Client: The target site has a phenylalanine on a strand, lying beside a hydrophobic stretch of helix. The protein is a HicB-like antitoxin domain-containing protein from the Patescibacteria group, and the binder is a nanobody.

The target sequence, possibly a single domain, is: MKRNVSLPVFIIKEQNYFVAYTPALDFAATGDSVESAKKSFSEAVNIFLDEIEEKGTLEEVLQEFGWQKINNTLKPPEVVSQTKETIKIPSFV

The starting nanobody is: QVQLQESGGGLVQAGGSLRLSCAASGSISDLNFMTWYRQAPGKQREWVATMFGSTPLGYASSVEGRFTLSRDNAKNTVYLQMNSLKPEDTAVYYCNLRDRRQSYWGQGTQVTVSS

Predicted structure:
Amino acid sequence: MKRNVSLPVFIIKEQNYFVAYTPALDFAATGDSVESAKKSFSEAVNIFLDEIEEKGTLEEVLQEFGWQKINNTLKPPEVVSQTKETIKIPSFV
Amino acid sequence: QVQLQESGGGLVQAGGSLRLSCAASGSISDLNFMTWYRQAPGKQREWVATMFGSTPLGYASSVEGRFTLSRDNAKNTVYLQMNSLKPEDTAVYYCNLRDRRQSYWGQGTQVTVSS
């Protein structure tokens, strides 16, 4: 039985392509548009989850990413804040 | 440690075909992203196509319908079949392997398409 789970997804532009990333799985999919990156992300996540379920490692792998079992349901880690922070980086690197 | 070796590049006339190979060696998971990028002189690197595990996920619009990904799991090698090549496909083609946060690059293989 499958159920819907919402994951936080960030869309990052890198050079001439887009990356759909979720910290919930440390998972990054690429495309030449926002929509293609999101499509690749969805397909890859489904393949990944199906594979670890088939191997019987679903709970172990997800808990390694910080998922928790609550009321007999696996819940992804929660993104509680998103901010932009100013940092200093070295020149010439 | 993961090492990637591209091969299959060369000189071909427009309308021709080439098959690029990206062979991965080392300690990697079964489920990873294998992505082809290309870079023409003086331009930024461009995404071409991505495979997750043995499933092609997508192609750049400029190559869709002409390029096809496939994989030989026994050789741990991903292929990019490039048909109906155009001069604008001329570039150094790089394969990238991403396993979670770890990213590895090959040294690239030159593809030159003459008109």

Consultant: That phenylalanine is target F27, and the helix carries A44, I47 and F48. Numbering is sequential along each chain, with no antibody scheme. Every structure and binding verdict here comes from computation rather than experiment. Each candidate is compared with the parent sequence, the best design so far.

Client: What about changing the binder's L to I at position 31, F to P at 33, L to F at 57 and R to K at 98?

Consultant: Binder L31 rests on target F48 and E51, F33 on F27, A28, A29 and A44, and L57 on S40, while R98 grazes A28. Computed binding goes down. No reliable pose emerges, so the blame cannot be divided.

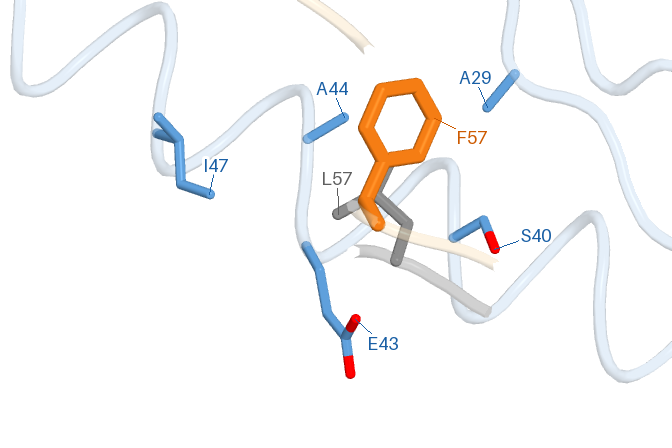
L to F at binder position 57 near target S40, E43 and A44, with the old side chain gray, the new one orange and target residues blue. The close-ups each come from a single predicted structure, whose polar contacts are dashed; the text goes by what most predictions agree on, which may be fewer bonds.

Client: And T to S at position 50 with G to N at 58, both in CDR2?

Consultant: T50 only brushes target T30, and G58 has no stable partner. Predicted affinity rises sharply, making this the parent sequence. S50 still just brushes T30, but N58 hydrogen-bonds to target S36 and S40 and to the backbone of T30 and S36. An amide suits these small polar residues and probably explains the gain, though the substitutions come together.

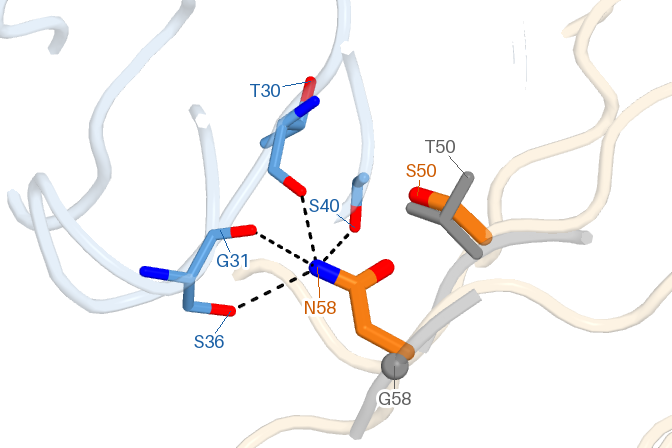
G to N at position 58 and T to S at 50, with target T30, S36 and S40.

Client: What of L to W at position 31, F to G at 33, F to L at 52 and R to E at 101?

Consultant: L31 and F33 cover the target's hydrophobic patch, along with F52, which touches F27, A44, I47 and F48. In CDR3, R101 forms a salt bridge with target D26. The candidate underperforms badly in silico and has no dependable pose. Disrupted packing and charge repulsion are both plausible causes.

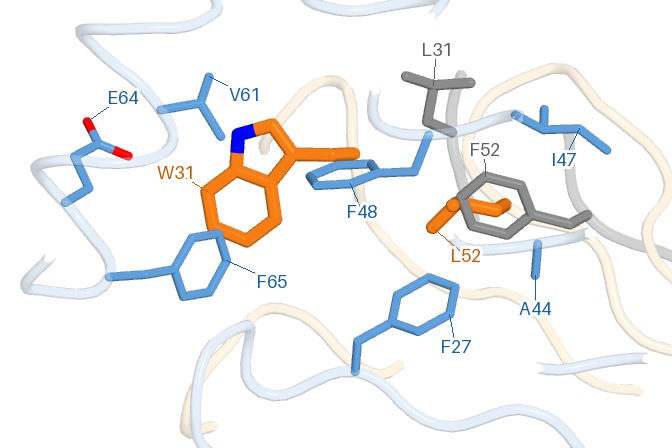
F to L at position 52 and L to W at 31, with target F27, I47 and F48.

Client: How about F to Y at position 52 alone?

Consultant: The phenylalanine lies against target F27, A44, I47 and F48. Predicted affinity falls. Tyrosine keeps those neighbors, but binder R45 loses its backbone hydrogen bond to target Q15, and R98 leaves A28. The hydroxyl may be unwelcome in such nonpolar surroundings.

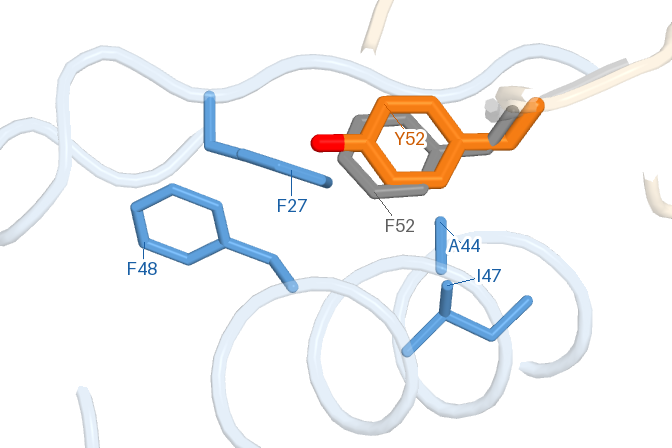
F to Y at position 52, with target F27, A44, I47 and F48.

Client: Take L to D at position 31, S to T at 50, R to Y at 98 and R to K at 101.

Consultant: L31 meets target F48 and E51, S50 skims T30, R98 leans on A28 and R101 pairs with D26. Computed binding drops steeply, and the placement is uncertain. Aspartate beside an aromatic ring and a glutamate is one suspect.

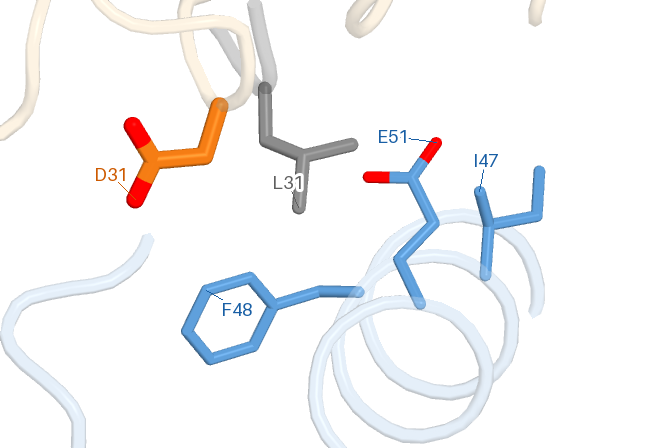
L to D at position 31, with target I47, F48 and E51.

Client: What does L to K at position 57 do?

Consultant: The leucine lies on target S40 and E43. This candidate underperforms in silico. Lysine finds no lasting contact despite the nearby glutamate. Binder P56 settles on target E43 and I47, but F52 loses F48 and T55 loses I47. A compact nonpolar side chain seems to seat CDR2 better.

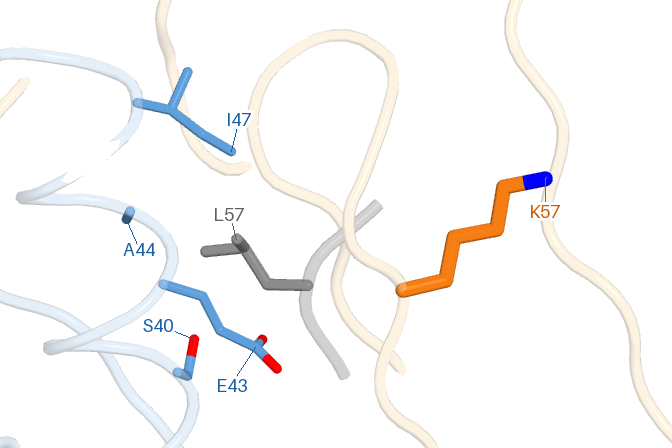
L to K at position 57, with target S40, E43, A44 and I47.

Client: Consider F to E at position 33, R to W at 98, R to G at 100 and R to K at 101.

Consultant: F33 contacts target F27, A29 and A44, R98 touches A28, R100 reaches E64 and F65, and R101 pairs with D26. There is a large fall in predicted affinity, with no trustworthy pose. Burying a charge at position 33 could be costly, but that substitution is not isolated.

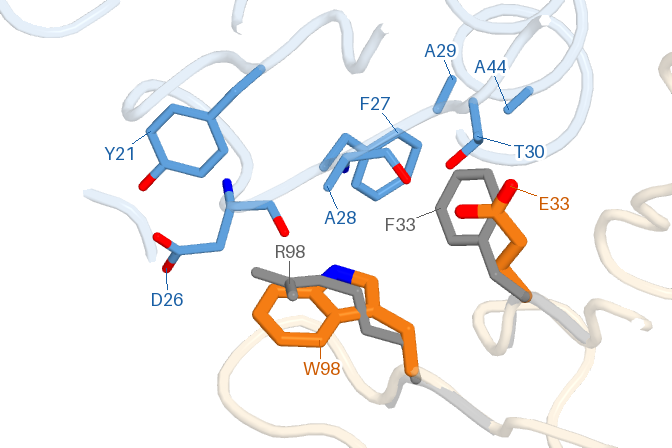
F to E at position 33 and R to W at 98, laid onto the earlier design's pose, with target F27, A28 and A29.

Client: And just F to A at position 33?

Consultant: This CDR1 ring spans target F27, A29 and A44. Computed binding goes far down. Alanine holds no stable contact, and the binder framework loses hydrogen bonds to target Q15, Y17 and D32 while gaining one to N16. The ring apparently fills the space over the target's alanines and steadies the wider interface.

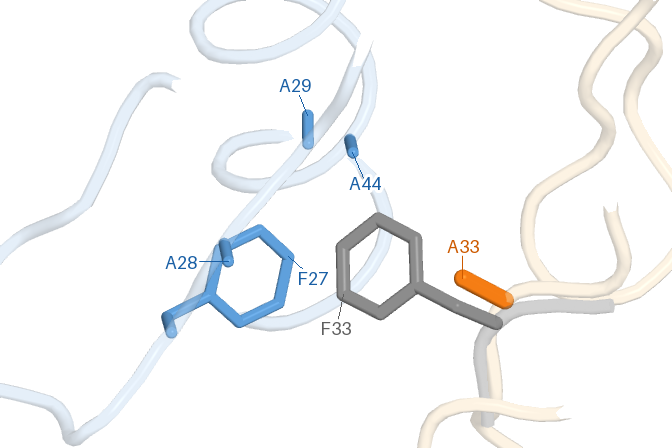
F to A at position 33, with target F27, A28, A29 and A44.

Client: What about L to I at position 57?

Consultant: Leucine sits against target S40 and E43. The candidate outperforms in silico and becomes the parent sequence. Isoleucine keeps that packing and adds a backbone hydrogen bond to target K39, though N58 loses its bond to the T30 backbone. Branching close to the main chain may hold the loop favorably against the helix.

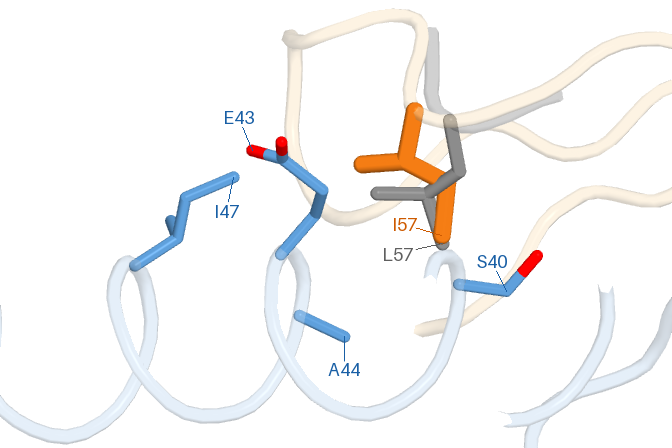
L to I at position 57, with target S40, E43, A44 and I47.

Client: Suppose we have D to S at position 30, S to N at 54, I to L at 57 and N to G at 58.

Consultant: D30 pairs with target K55 but lies near the like-charged E51, and S54 has no regular partner. I57 bonds to K39, and N58 to S36 and S40. Predicted affinity falls a long way. L57 still packs, but positions 30, 54 and 58 hold nothing steadily, and binder S61 loses a bond to target D32. The missing CDR2 hydrogen bonds likely contribute.

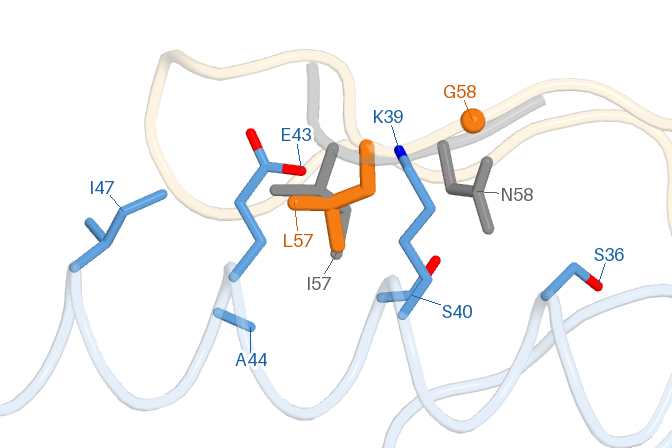
I to L at position 57 and N to G at 58, with target S36, K39 and S40.

Client: How about S to D at position 54, R to K at 98, R to G at 100 and S to D at 103?

Consultant: Neither serine has a lasting contact, while R98 rests on target A28 and R100 on F65. Computed binding goes up, and all four substitutions enter the parent sequence. None of the new residues touches the target consistently. Binder A60 gains packing on target D32, and R45 loses its hydrogen bond to Y17. These contacts do not explain the improvement.

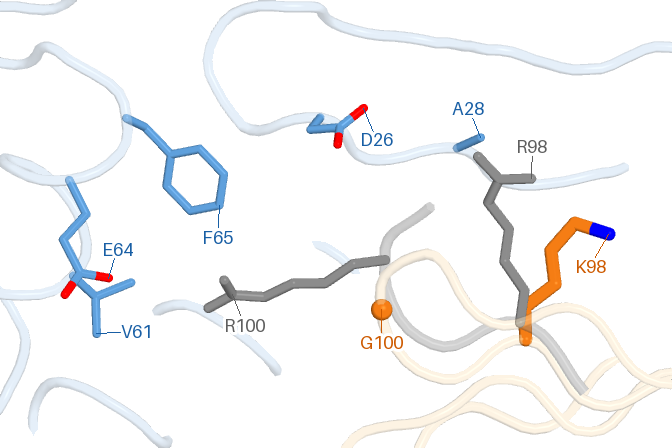
R to G at position 100 and R to K at 98, with target A28, E64 and F65.

Client: And L to I at position 31 with R to S at 101?

Consultant: L31 lies on target F48 and E51, and R101 bridges to D26. The pair underperforms in silico. Isoleucine keeps the same neighbors, but serine makes no stable contact, and binder F33 slips off target A28. Losing the salt bridge is a likely cause, though isoleucine may share the blame.

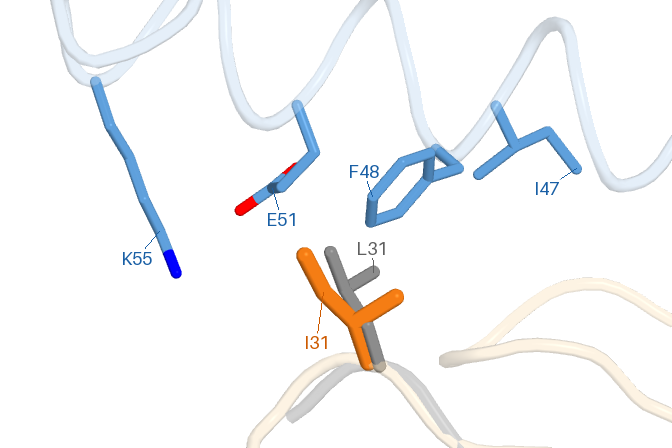
L to I at position 31, with target I47, F48 and E51.

Client: What of L to K at position 31, T to M at 55, N to Y at 58 and R to Q at 101?

Consultant: L31 touches target F48 and E51, T55 touches I47, N58 bonds to S36 and S40, and R101 to D26. Computed binding sinks heavily, leaving no credible pose. Packing and polar anchors change together, so the cause stays open.

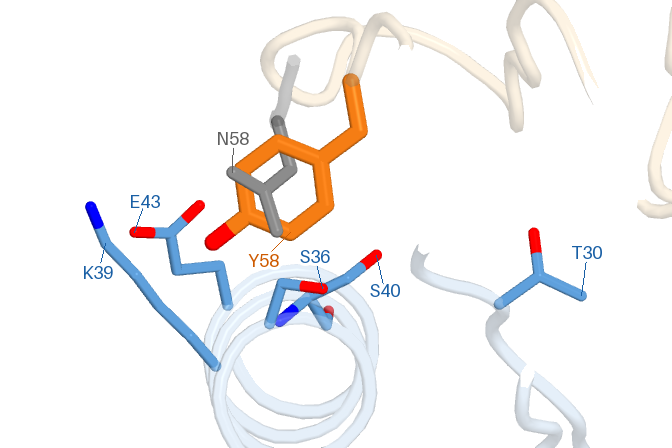
N to Y at position 58, with target T30, S36 and S40.

Client: Take I to Q at position 57 with R to H at 101.

Consultant: I57 packs against target S40 and E43 and bonds to K39, while R101 pairs with D26. Predicted affinity falls markedly. Glutamine shifts to target A44, hydrogen-bonding to its backbone, and histidine makes a hydrogen bond to D26 in place of the salt bridge. These bonds seem a poor trade for the original packing and charge pairing.

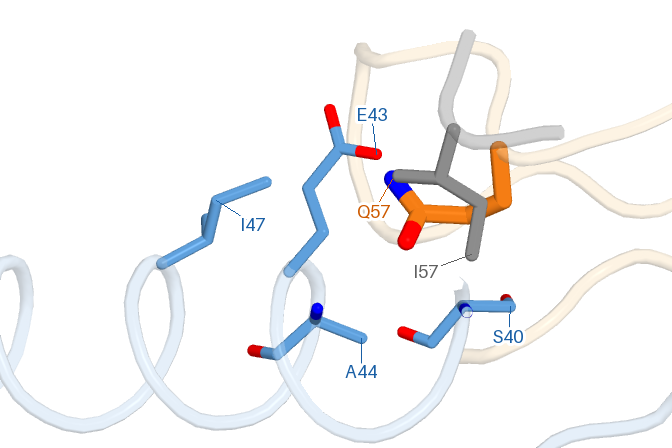
I to Q at position 57, with target S40, E43 and A44.

Client: Then F to N at position 33, T to S at 55, N to Y at 58 and R to E at 101?

Consultant: F33 covers target F27, A28, A29 and A44, T55 meets I47, N58 holds S36 and S40, and R101 holds D26. In silico it underperforms by a wide margin, without a settled pose. That fits the earlier cost of removing the F33 ring, although any of the four could contribute.

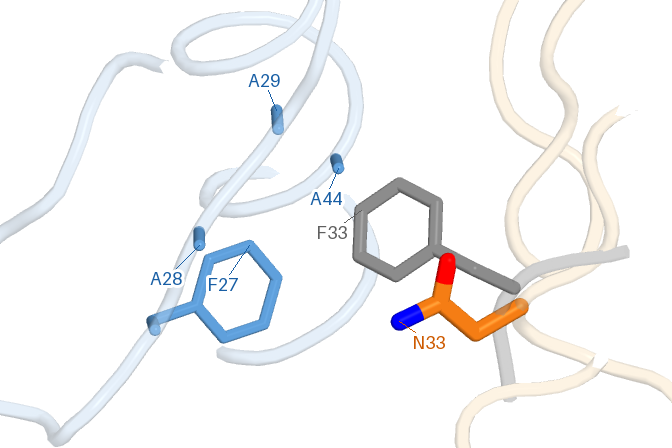
F to N at position 33, laid onto the earlier design's pose, with target F27, A28, A29 and A44.

Client: How about F to V at position 52, T to M at 55, I to Y at 57 and R to N at 101?

Consultant: F52, T55 and I57 line the target helix from K39 to F48, and R101 bridges to D26. Computed binding goes down severely, and no pose is convincing. Shrinking one CDR2 side chain while enlarging two others may spoil the fit.

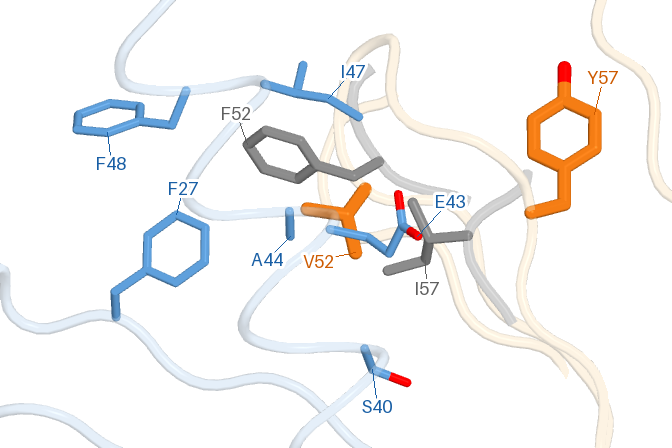
I to Y at position 57 and F to V at 52, laid onto the earlier design's pose, with target F27, E43 and I47.

Client: What about N to H at position 58 alone?

Consultant: Asparagine hydrogen-bonds to target S36 and S40. Predicted affinity plunges. Histidine bonds to target D32 instead and merely packs on S36. Binder I57 loses its bond to K39, and the framework contacts around Q15 and N16 rearrange. The ring is probably too bulky to reproduce the amide's geometry.

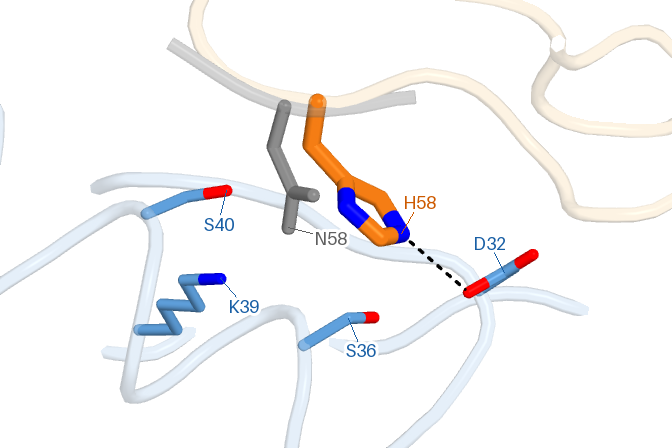
N to H at position 58, with target D32, S36 and S40.

Client: And N to G at position 58?

Consultant: The parent's amide again starts on target S36 and S40. Computed binding goes down. Glycine only grazes S40, binder I57 moves its backbone bond from K39 to S40, and F33 loses A28. This single substitution supports a real contribution from asparagine in the model, probably through its hydrogen bonds.

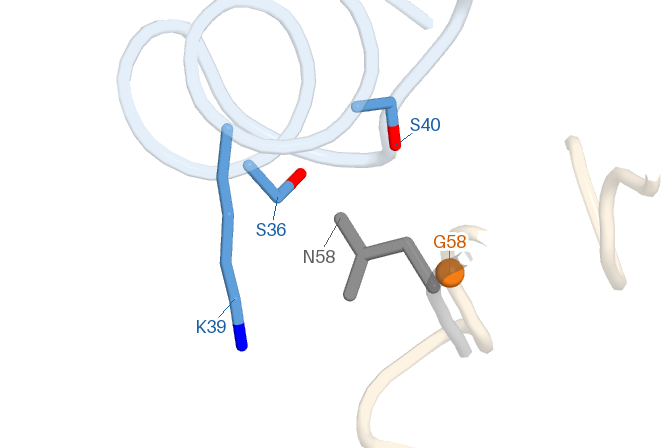
N to G at position 58, with target S36, K39 and S40.

Client: What of D to Y at position 30, L to I at 31, F to Y at 52 and I to F at 57?

Consultant: D30 scarcely reaches target K55, while L31, F52 and I57 pack along the helix. The candidate underperforms greatly in silico and cannot be placed reliably. Y52 was already unfavorable alone, and the extra rings may add crowding.

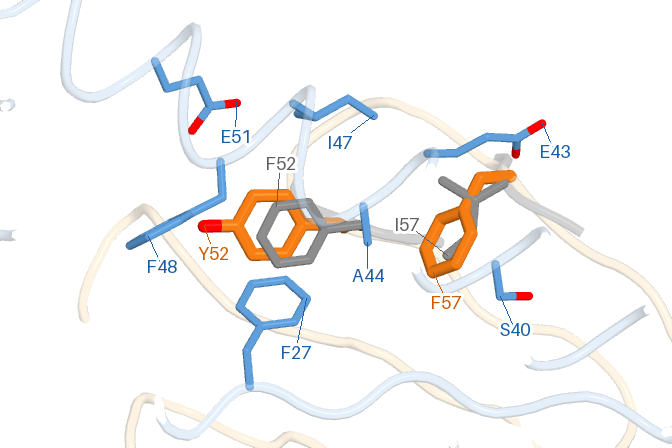
F to Y at position 52 and I to F at 57, with target F27, E43, I47 and F48.

Client: Which design comes out best?

Consultant: It carries T to S at position 50, S to D at 54, L to I at 57, G to N at 58, R to K at 98, R to G at 100 and S to D at 103. It far outperforms the start in silico, with a confidently predicted interface.

Its sequence is: QVQLQESGGGLVQAGGSLRLSCAASGSISDLNFMTWYRQAPGKQREWVASMFGDTPINYASSVEGRFTLSRDNAKNTVYLQMNSLKPEDTAVYYCNLKDGRQDYWGQGTQVTVSS

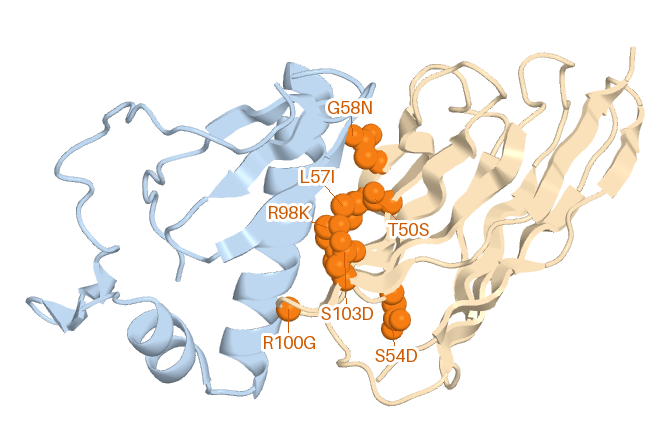
The whole final complex, with the target pale blue, the binder pale orange and side chains that differ from the start as orange spheres.

Client: So what does this target want from a binder?

Consultant: The predictions favor phenylalanines at binder positions 33 and 52, covering the target patch formed by F27, A29, A44, I47 and F48, with L31 and T55 alongside. They favor isoleucine at 57 against the helix and asparagine at 58 for target S36 and S40. Arginine at 101 appears to suit target D26, although it is never changed alone. Binder framework residues Y37, R45, W47 and S61 complete the interface around target Q15, Y17 and D32.

The predictions argue against removing the ring at 33, adding a hydroxyl at 52, placing a long polar side chain at 57, or exchanging the amide at 58 for a ring or glycine.